# Fitting a nanobody to the helices and loops of an ankyrin repeat protein

An ankyrin repeat surface sets greasy side chains, charges and exposed backbone close together. A binder has to cover the nonpolar parts without burying polar groups that it cannot pair. Here the target was an ankyrin repeat protein from Helotiales, and the binder was a 121-residue nanobody.

Target sequence: MSFGKPVHQSIAEAVPGNHVDVVEYLLRQNGIEAPLQHRNSRGENVLLLAARLCNPAMFRLLAPRFKEGIHQTDNQKETALVRIIQHSSVSMDRYESAQILLAEGGATGDDCFEDGQ

Starting nanobody: QVQLVESGGGLVQAGGSLRLSCAASGFTGDIVKTYWYRQAPGKEREWVAAISKSGSYIRYADSVKGRFTISRDNAKNTVYLQMNSLKPEDTAVYYCNVLLLYRNLRLRNYWGQGTQVTVSA

Predicted structure:
Amino acid sequence: MSFGKPVHQSIAEAVPGNHVDVVEYLLRQNGIEAPLQHRNSRGENVLLLAARLCNPAMFRLLAPRFKEGIHQTDNQKETALVRIIQHSSVSMDRYESAQILLAEGGATGDDCFEDGQ
Amino acid sequence: QVQLVESGGGLVQAGGSLRLSCAASGFTGDIVKTYWYRQAPGKEREWVAAISKSGSYIRYADSVKGRFTISRDNAKNTVYLQMNSLKPEDTAVYYCNVLLLYRNLRLRNYWGQGTQVTVSA
């Protein structure tokens, strides 16, 4: 049985699995704040995991819950914004996901910017 | 052509107030963030405040917290900086800067020409 899974495992599976309704449910649970700060062995928080698929609905749920965590980088020094913007493909989902992080969340131009201009 | 027009600068006595405006026009991308910067004579330009398009992200430099308030009117594409309890060290040219996100995922900053704020003792 999957009952009794730690909440950080449940949200860390639901986000890249694109289970928006499950994530919405988990975000209402007591004790969710520590799981939102959890980072996996690749340095990824759940916002970084959401950037794997760039579903705007997932970002609308997650972005308001992240203040300083929106600036966190993975082990490759990439933020979630970098993952969305600097991939070679362009899509409406990537555009909307970037807009959510920038226009509704706390991401800045500096989050896609390492050293030079 | 993207245009940013700052207004509301002027001369004010210490302890006084001013309200700066930054009106944006001529853009085709989305303005996702707006910033205020300032540059005092002989100093480097410094960041003052930021606001997201939704208004849900607002940040201030430590030197202005509690005295300055950034706000926006999206219907007018205008951002405001209410400056209260002004000090002589707030004297500077204040610049508006907007960050645009284009459909091709390019990000670009645009600067206004600046408005002078002078705070006399």

Every structure here was computed, and every verdict on binding was read from those models rather than measured. A script chose the changes, and each candidate was built on and compared with the best design so far, the incumbent. Numbering runs sequentially along each chain and follows no antibody scheme.

## Candidate 1: L105Y

The first change replaced the binder's Leu105, in CDR3, with tyrosine. The starting nanobody had no reliable placement on the target, so the leucine had no known partners. The L105Y variant showed poorer predicted binding. It also failed to dock convincingly, leaving no contacts to explain the decline, and the starting design remained the incumbent.

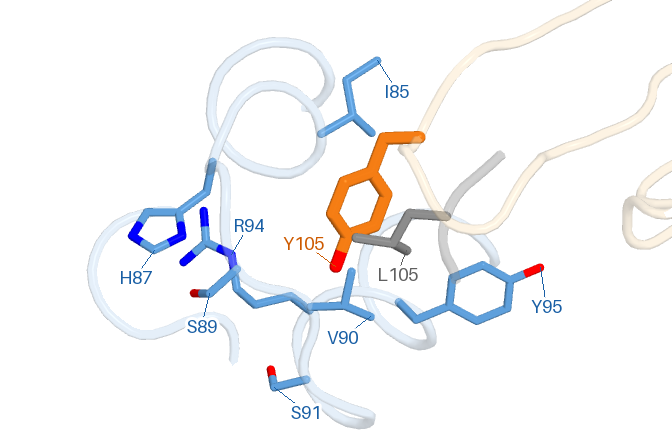
L105Y near the target's Ile85, Val90, Arg94 and Tyr95, with the old side chain gray, the new one orange and target residues blue. These views use one predicted model apiece and draw its polar contacts as dashes; the discussion ignores those that don't recur across predictions.

## Candidate 2: L99Y + L101V

The binder's Leu99 became tyrosine and its Leu101 became valine, both in CDR3 and both still without dependable contacts. Per the model, binding moved downward relative to the incumbent. The placement remained uncertain, so neither change could be singled out, and both were dropped.

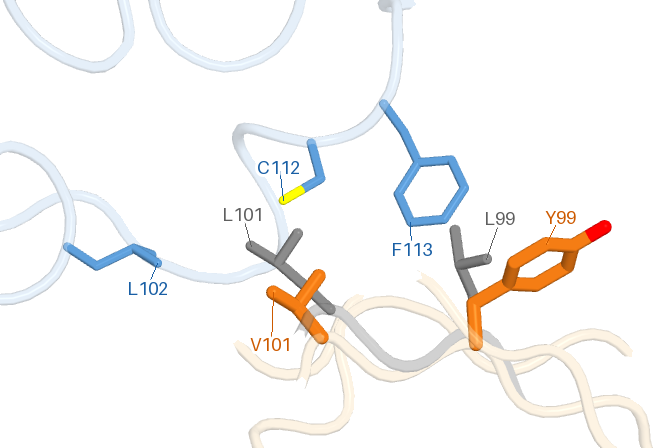
L99Y + L101V near the target's Leu102, Cys112 and Phe113, with the old binder laid onto the new pose.

## Candidate 3: L99V

This time the binder's Leu99, with no established partner, was shortened to valine. Engineered into the incumbent, L99V was predicted to tighten binding. A credible complex now appeared, with Val99 against Phe113 in a target loop. An aliphatic side chain suits an aromatic ring, though that alone does not explain why valine outdid leucine. The change was carried forward.

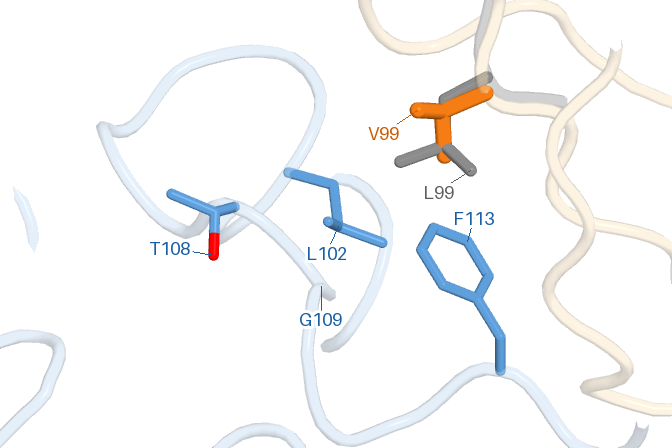
L99V with the target's Leu102, Thr108, Gly109 and Phe113.

## Candidate 4: N109R

The binder's Asn109, late in CDR3, rested against the target's Phe113 and Gln117 and was changed to arginine. The variant showed better computed binding. Arg109 stayed on Phe113, left Gln117 and formed a salt bridge with the target's Asp110, while the binder's Leu107 lost touch with the target's Ile85. Arginine probably suited the spot because it could lie along the ring while offering a positive charge to the carboxylate. This became the incumbent.

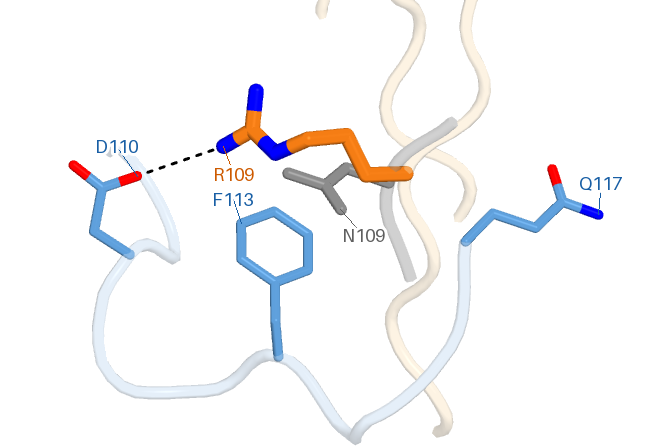
N109R with the target's Asp110, Phe113 and Gln117.

## Candidate 5: D30N + V99L

The binder's Asp30, in CDR1, hydrogen-bonded to the target's Tyr95 and Gln99 and was changed to asparagine. Its Val99, on the target's Phe113, reverted to leucine. Modelled binding moved upward, and both changes were kept.

Asn30 only grazed Tyr95, and Leu99 still lay on Phe113. Elsewhere, the binder's Tyr35 gained a hydrogen bond to the backbone of the target's Thr108, while the binder's Leu101 and Leu107 met the target's Leu102 and Cys112, respectively. Better overall seating may have outweighed the lost Asp30 bonds, but the credit cannot be divided between the changes.

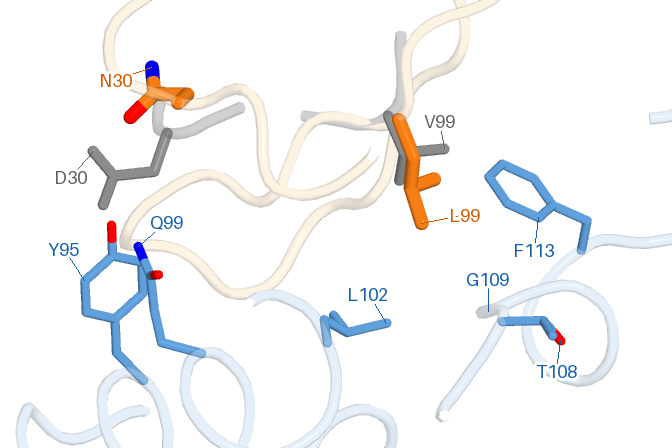
D30N + V99L with the target's Tyr95, Gln99, Leu102 and Phe113.

## Candidate 6: R109Q

The binder's Arg109, paired with the target's Asp110 and lying along Phe113, was replaced by glutamine. The mutation was predicted to loosen binding sharply, and the model could no longer place the nanobody reliably. Glutamine is neutral, like the earlier asparagine, so the two results together suggest that arginine's charge and reach mattered. Arg109 stayed.

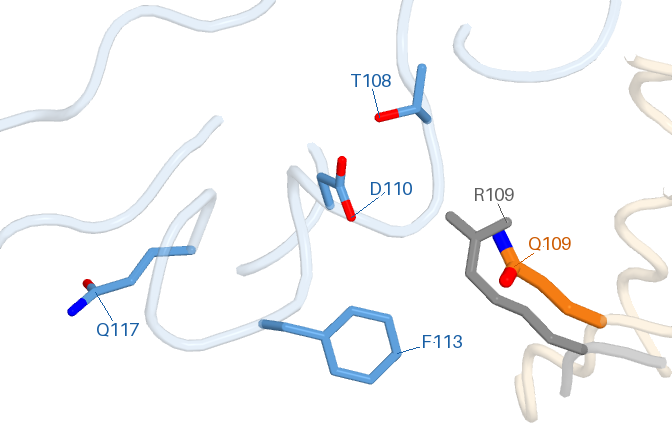
R109Q with the target's Thr108, Asp110, Phe113 and Gln117.

## Candidate 7: N104S

The binder's Asn104, in CDR3, just brushed the target's Val90 and was changed to serine. The N104S variant showed essentially unchanged predicted binding. Serine made the same glancing contact, so this position probably contributed little with either small polar residue. The incumbent was retained.

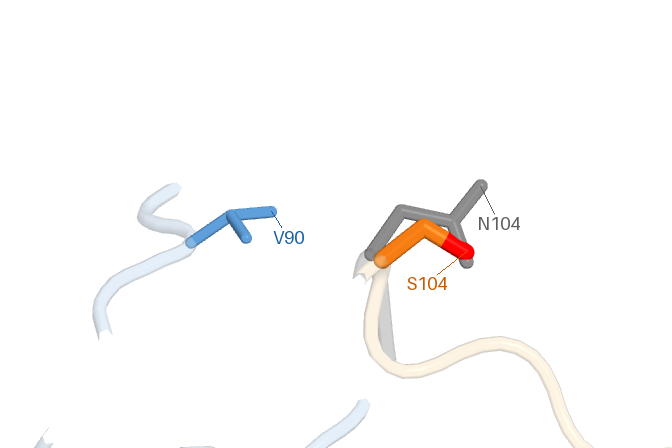
N104S beside the target's Val90.

## Candidate 8: L105F

The binder's Leu105 now nestled among the target's Ile85, Val90, Arg94 and Tyr95, and was changed to phenylalanine. Per the model, binding fell steeply, and the change was discarded.

The ring kept those neighbors and reached the target's Ile84 as well. The binder's Ser56 and Tyr57 picked up the target's Glu104, and the backbone of its Leu101 bonded to the target's Tyr95. However, the binder's Tyr35 and Ser54 lost their hydrogen bonds to the target backbone at Thr108 and Ala103, respectively. The larger side chain seems to have shifted the whole nanobody, adding local contact at a cost elsewhere.

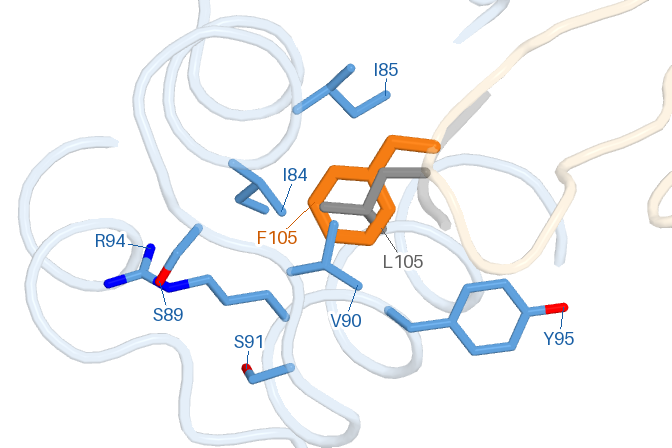
L105F with the target's Ile84, Ile85, Val90, Arg94 and Tyr95.

## Candidate 9: R59K + L105H

The binder's Arg59, in CDR2 and without a consistent partner, became lysine, while its Leu105, in the pocket just described, became histidine. Together the changes were predicted to weaken binding greatly, and neither was kept.

Lys59 found no lasting partner either. His105 hydrogen-bonded to the backbone of the target's Ile85 and Ser89 but left Tyr95. Despite some new contacts elsewhere, the binder's Ser54 lost its main-chain bond to the target's Ala103, and the binder's Leu101 slipped off the target's Leu102. A polar ring in a largely nonpolar pocket is the likelier cause, although it was not tested alone.

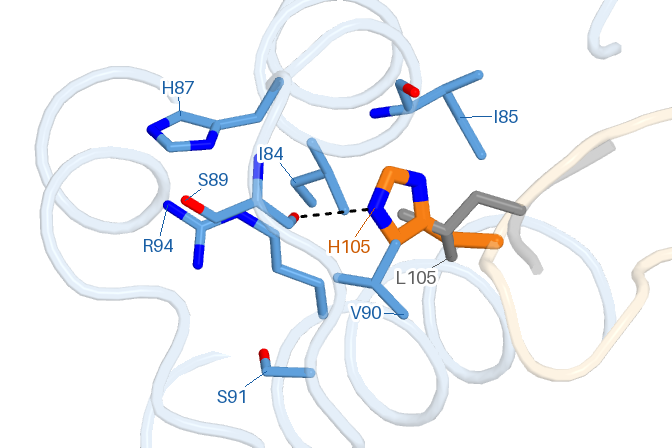
L105H with the target's Ile85, Ser89, Val90 and Arg94.

## Candidate 10: L101A

The binder's Leu101 lay along a target helix, against Tyr95, Ala98, Gln99 and Leu102, and was trimmed to alanine. The variant showed far poorer computed binding and no trustworthy docking. A methyl group presumably could not cover that stretch of helix, which points to the leucine as an anchor. It was retained.

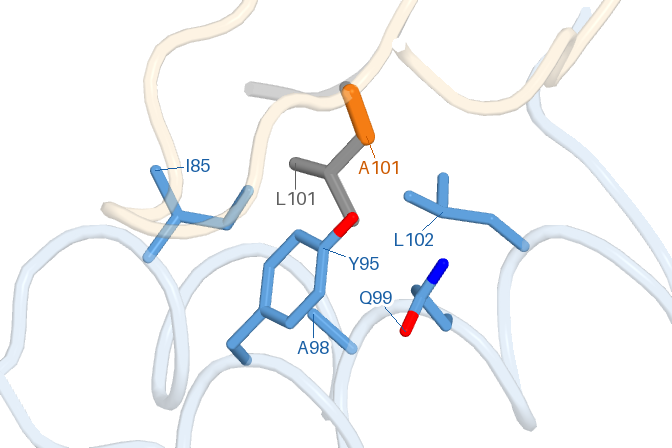
L101A with the target's Tyr95, Ala98, Gln99 and Leu102.

## Candidate 11: R103H + L105W

In CDR3, the binder's Arg103, resting on the target's Tyr95, became histidine. Its Leu105, between the target's Ile85, Val90, Arg94 and Tyr95, became tryptophan. Modelled binding dropped a long way, no dependable complex formed, and the pair was rejected. Crowding by tryptophan would agree with the phenylalanine result, but the histidine may also have contributed.

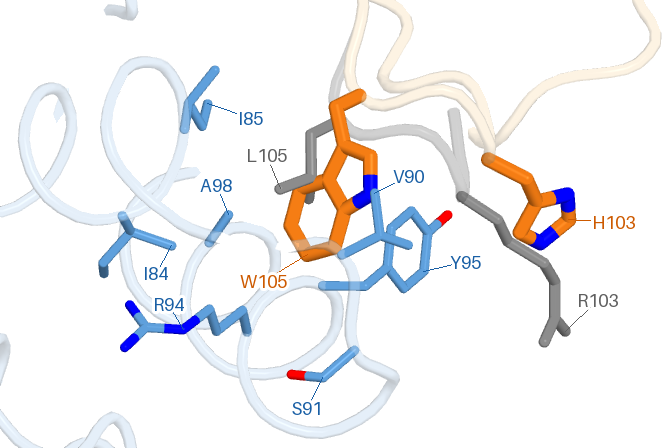
R103H + L105W with the target's Ile85, Val90, Arg94 and Tyr95.

## Candidate 12: V32P + R103P

Proline replaced both the binder's Val32, which touched the target's Leu102 and Ala103 from CDR1, and its Arg103, on the target's Tyr95. The pair was predicted to loosen binding severely and was dropped.

Pro103 still touched Tyr95, but Pro32 had no consistent contact. The binder's Lys33 lost its hydrogen bond to the backbone of the target's Leu102, while the binder's Tyr57 gained one to the target's His71. Proline restricts the backbone and lacks an amide hydrogen, so either loop could have been distorted.

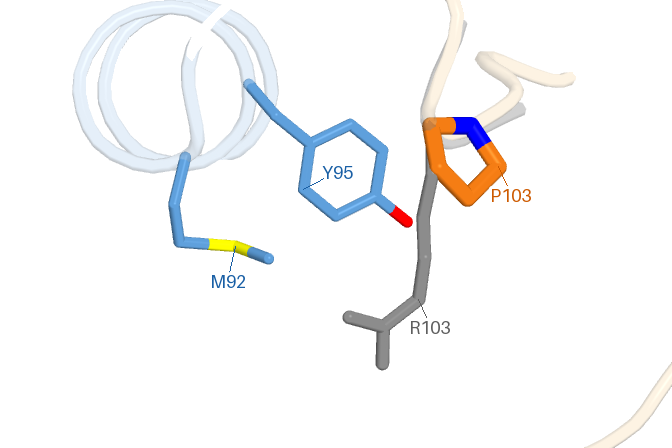
R103P with the target's Met92 and Tyr95.

## Candidate 13: S52L

The binder's Ser52, in CDR2, sat against the target's Ala103 and hydrogen-bonded to its backbone. It was changed to leucine. The S52L variant showed much poorer predicted binding and could not be placed with any assurance. Leucine lacks the hydroxyl and was probably too bulky for so close an approach to the helix end. Serine stayed.

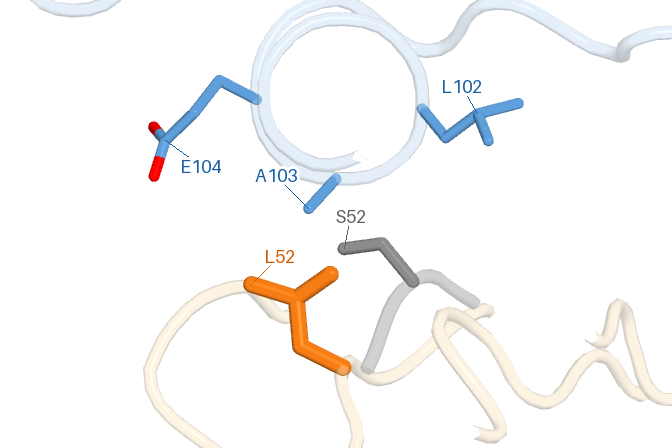
S52L with the target's Leu102, Ala103 and Glu104.

## Candidate 14: Y35F + R103M

The binder's Tyr35, in CDR1 and hydrogen-bonded to the backbone of the target's Thr108, became phenylalanine. Its Arg103, on the target's Tyr95, became methionine. Per the model, binding rose, making this the new incumbent.

Phe35 lay against Thr108 without the hydrogen bond, and Met103 touched the target's Met92 as well as Tyr95. A flexible, uncharged side chain plausibly suited that nonpolar patch, and the tyrosine hydroxyl seemed dispensable in this combination. Neither change was tested separately.

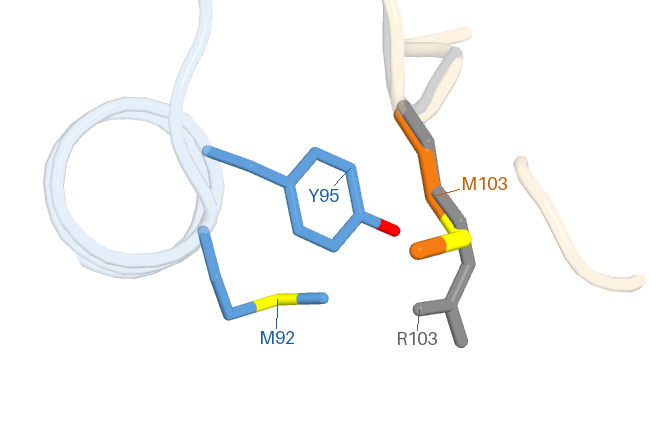
R103M with the target's Met92 and Tyr95.

## Candidate 15: V32E + L99D

Acidic residues replaced the binder's Val32, on the target's Leu102 and Ala103, and its Leu99, on the target's Phe113. The changes were predicted to loosen binding and were not kept.

Glu32 hydrogen-bonded to the target's Gln99 and still touched Leu102, but left Ala103. Asp99 abandoned Phe113 for the target's Thr108 and the backbone of Gly109. A few contacts formed elsewhere, but the binder's Lys53 and Ser54 lost their hydrogen bonds to the Ala103 backbone. The new polar contacts probably did not repay those losses and the cost of stripping water from the carboxylates.

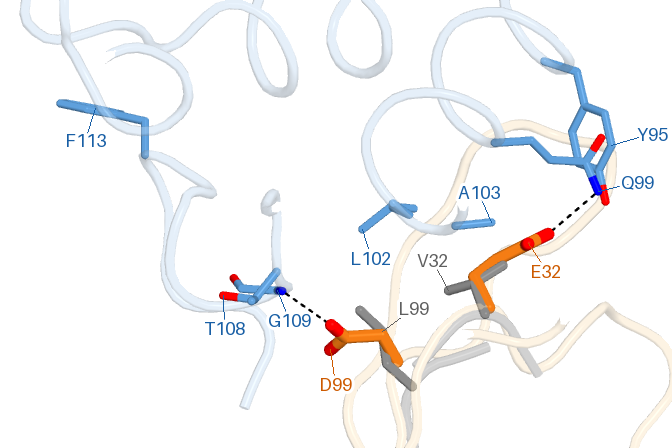
V32E + L99D with the target's Gln99, Leu102, Ala103, Thr108, Gly109 and Phe113.

## Candidate 16: L105I

The binder's Leu105, still among the target's Ile85, Val90, Arg94 and Tyr95, was changed to its isomer isoleucine. The variant showed poorer computed binding, and leucine stayed. Ile105 lost Val90, and the binder's Leu107 took over from its Leu101 in touching the target's Leu102. Since size and hydrophobicity barely changed, the pocket probably discriminated by shape, including where the side chain branched.

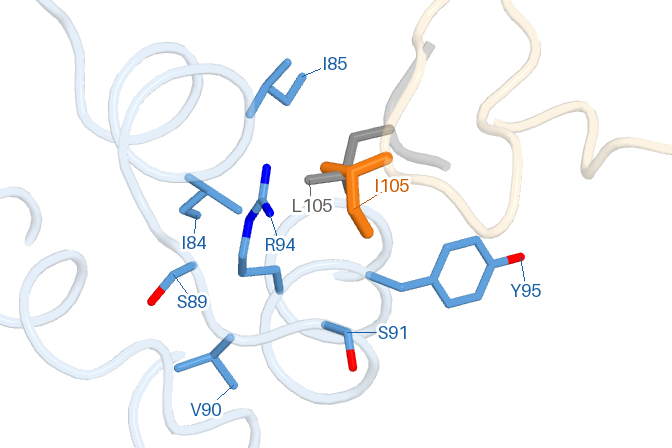
L105I with the target's Ile85, Val90, Arg94 and Tyr95.

## The best design and what the target wants

Candidate 14 was the best overall, carrying D30N + Y35F + R103M + N109R relative to the start. Its predicted binding was far better than the starting nanobody's, although the model was only moderately sure of the interface.

Final nanobody: QVQLVESGGGLVQAGGSLRLSCAASGFTGNIVKTFWYRQAPGKEREWVAAISKSGSYIRYADSVKGRFTISRDNAKNTVYLQMNSLKPEDTAVYYCNVLLLYMNLRLRRYWGQGTQVTVSA

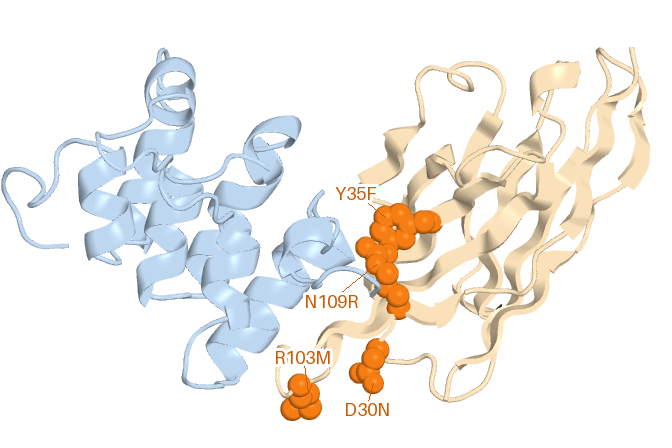
The whole final complex, with the target pale blue, the binder pale orange and side chains that differ from the start as orange spheres.

The predictions favored a largely aliphatic CDR3. The binder's Leu101 covered the target helix from Tyr95 to Leu102, and its Leu105 filled the pocket by the target's Ile85 and Val90, where no alternative tried did as well. The binder's Met103 lay on the target's Met92 and Tyr95. The target's Phe113 accepted leucine or valine at binder position 99 and also met the binder's Leu107. Beside it, the models preferred arginine at binder position 109, paired with the target's Asp110.

The other loops held the helix end and the target loop after it. The binder's Ser52, Lys53 and Ser54 hydrogen-bonded to the backbone of the target's Ala103, and the binder's Val32 and Phe35 supplied nonpolar contact. The binder's Lys33 and Ser56 also bound target backbone, and its Arg59 paired with the target's Glu68 in the final model, though none of these residues was probed alone.

On the binder, the predictions argued against rings or isoleucine at 105, truncation at 101, a neutral amide at 109 and a bulky hydrophobe at 52. Prolines at 32 and 103 and acids at 32 and 99 were disfavored as pairs. Above all, the models favored side chains that fitted the nonpolar patches while leaving the backbone hydrogen bonds at the helix end intact.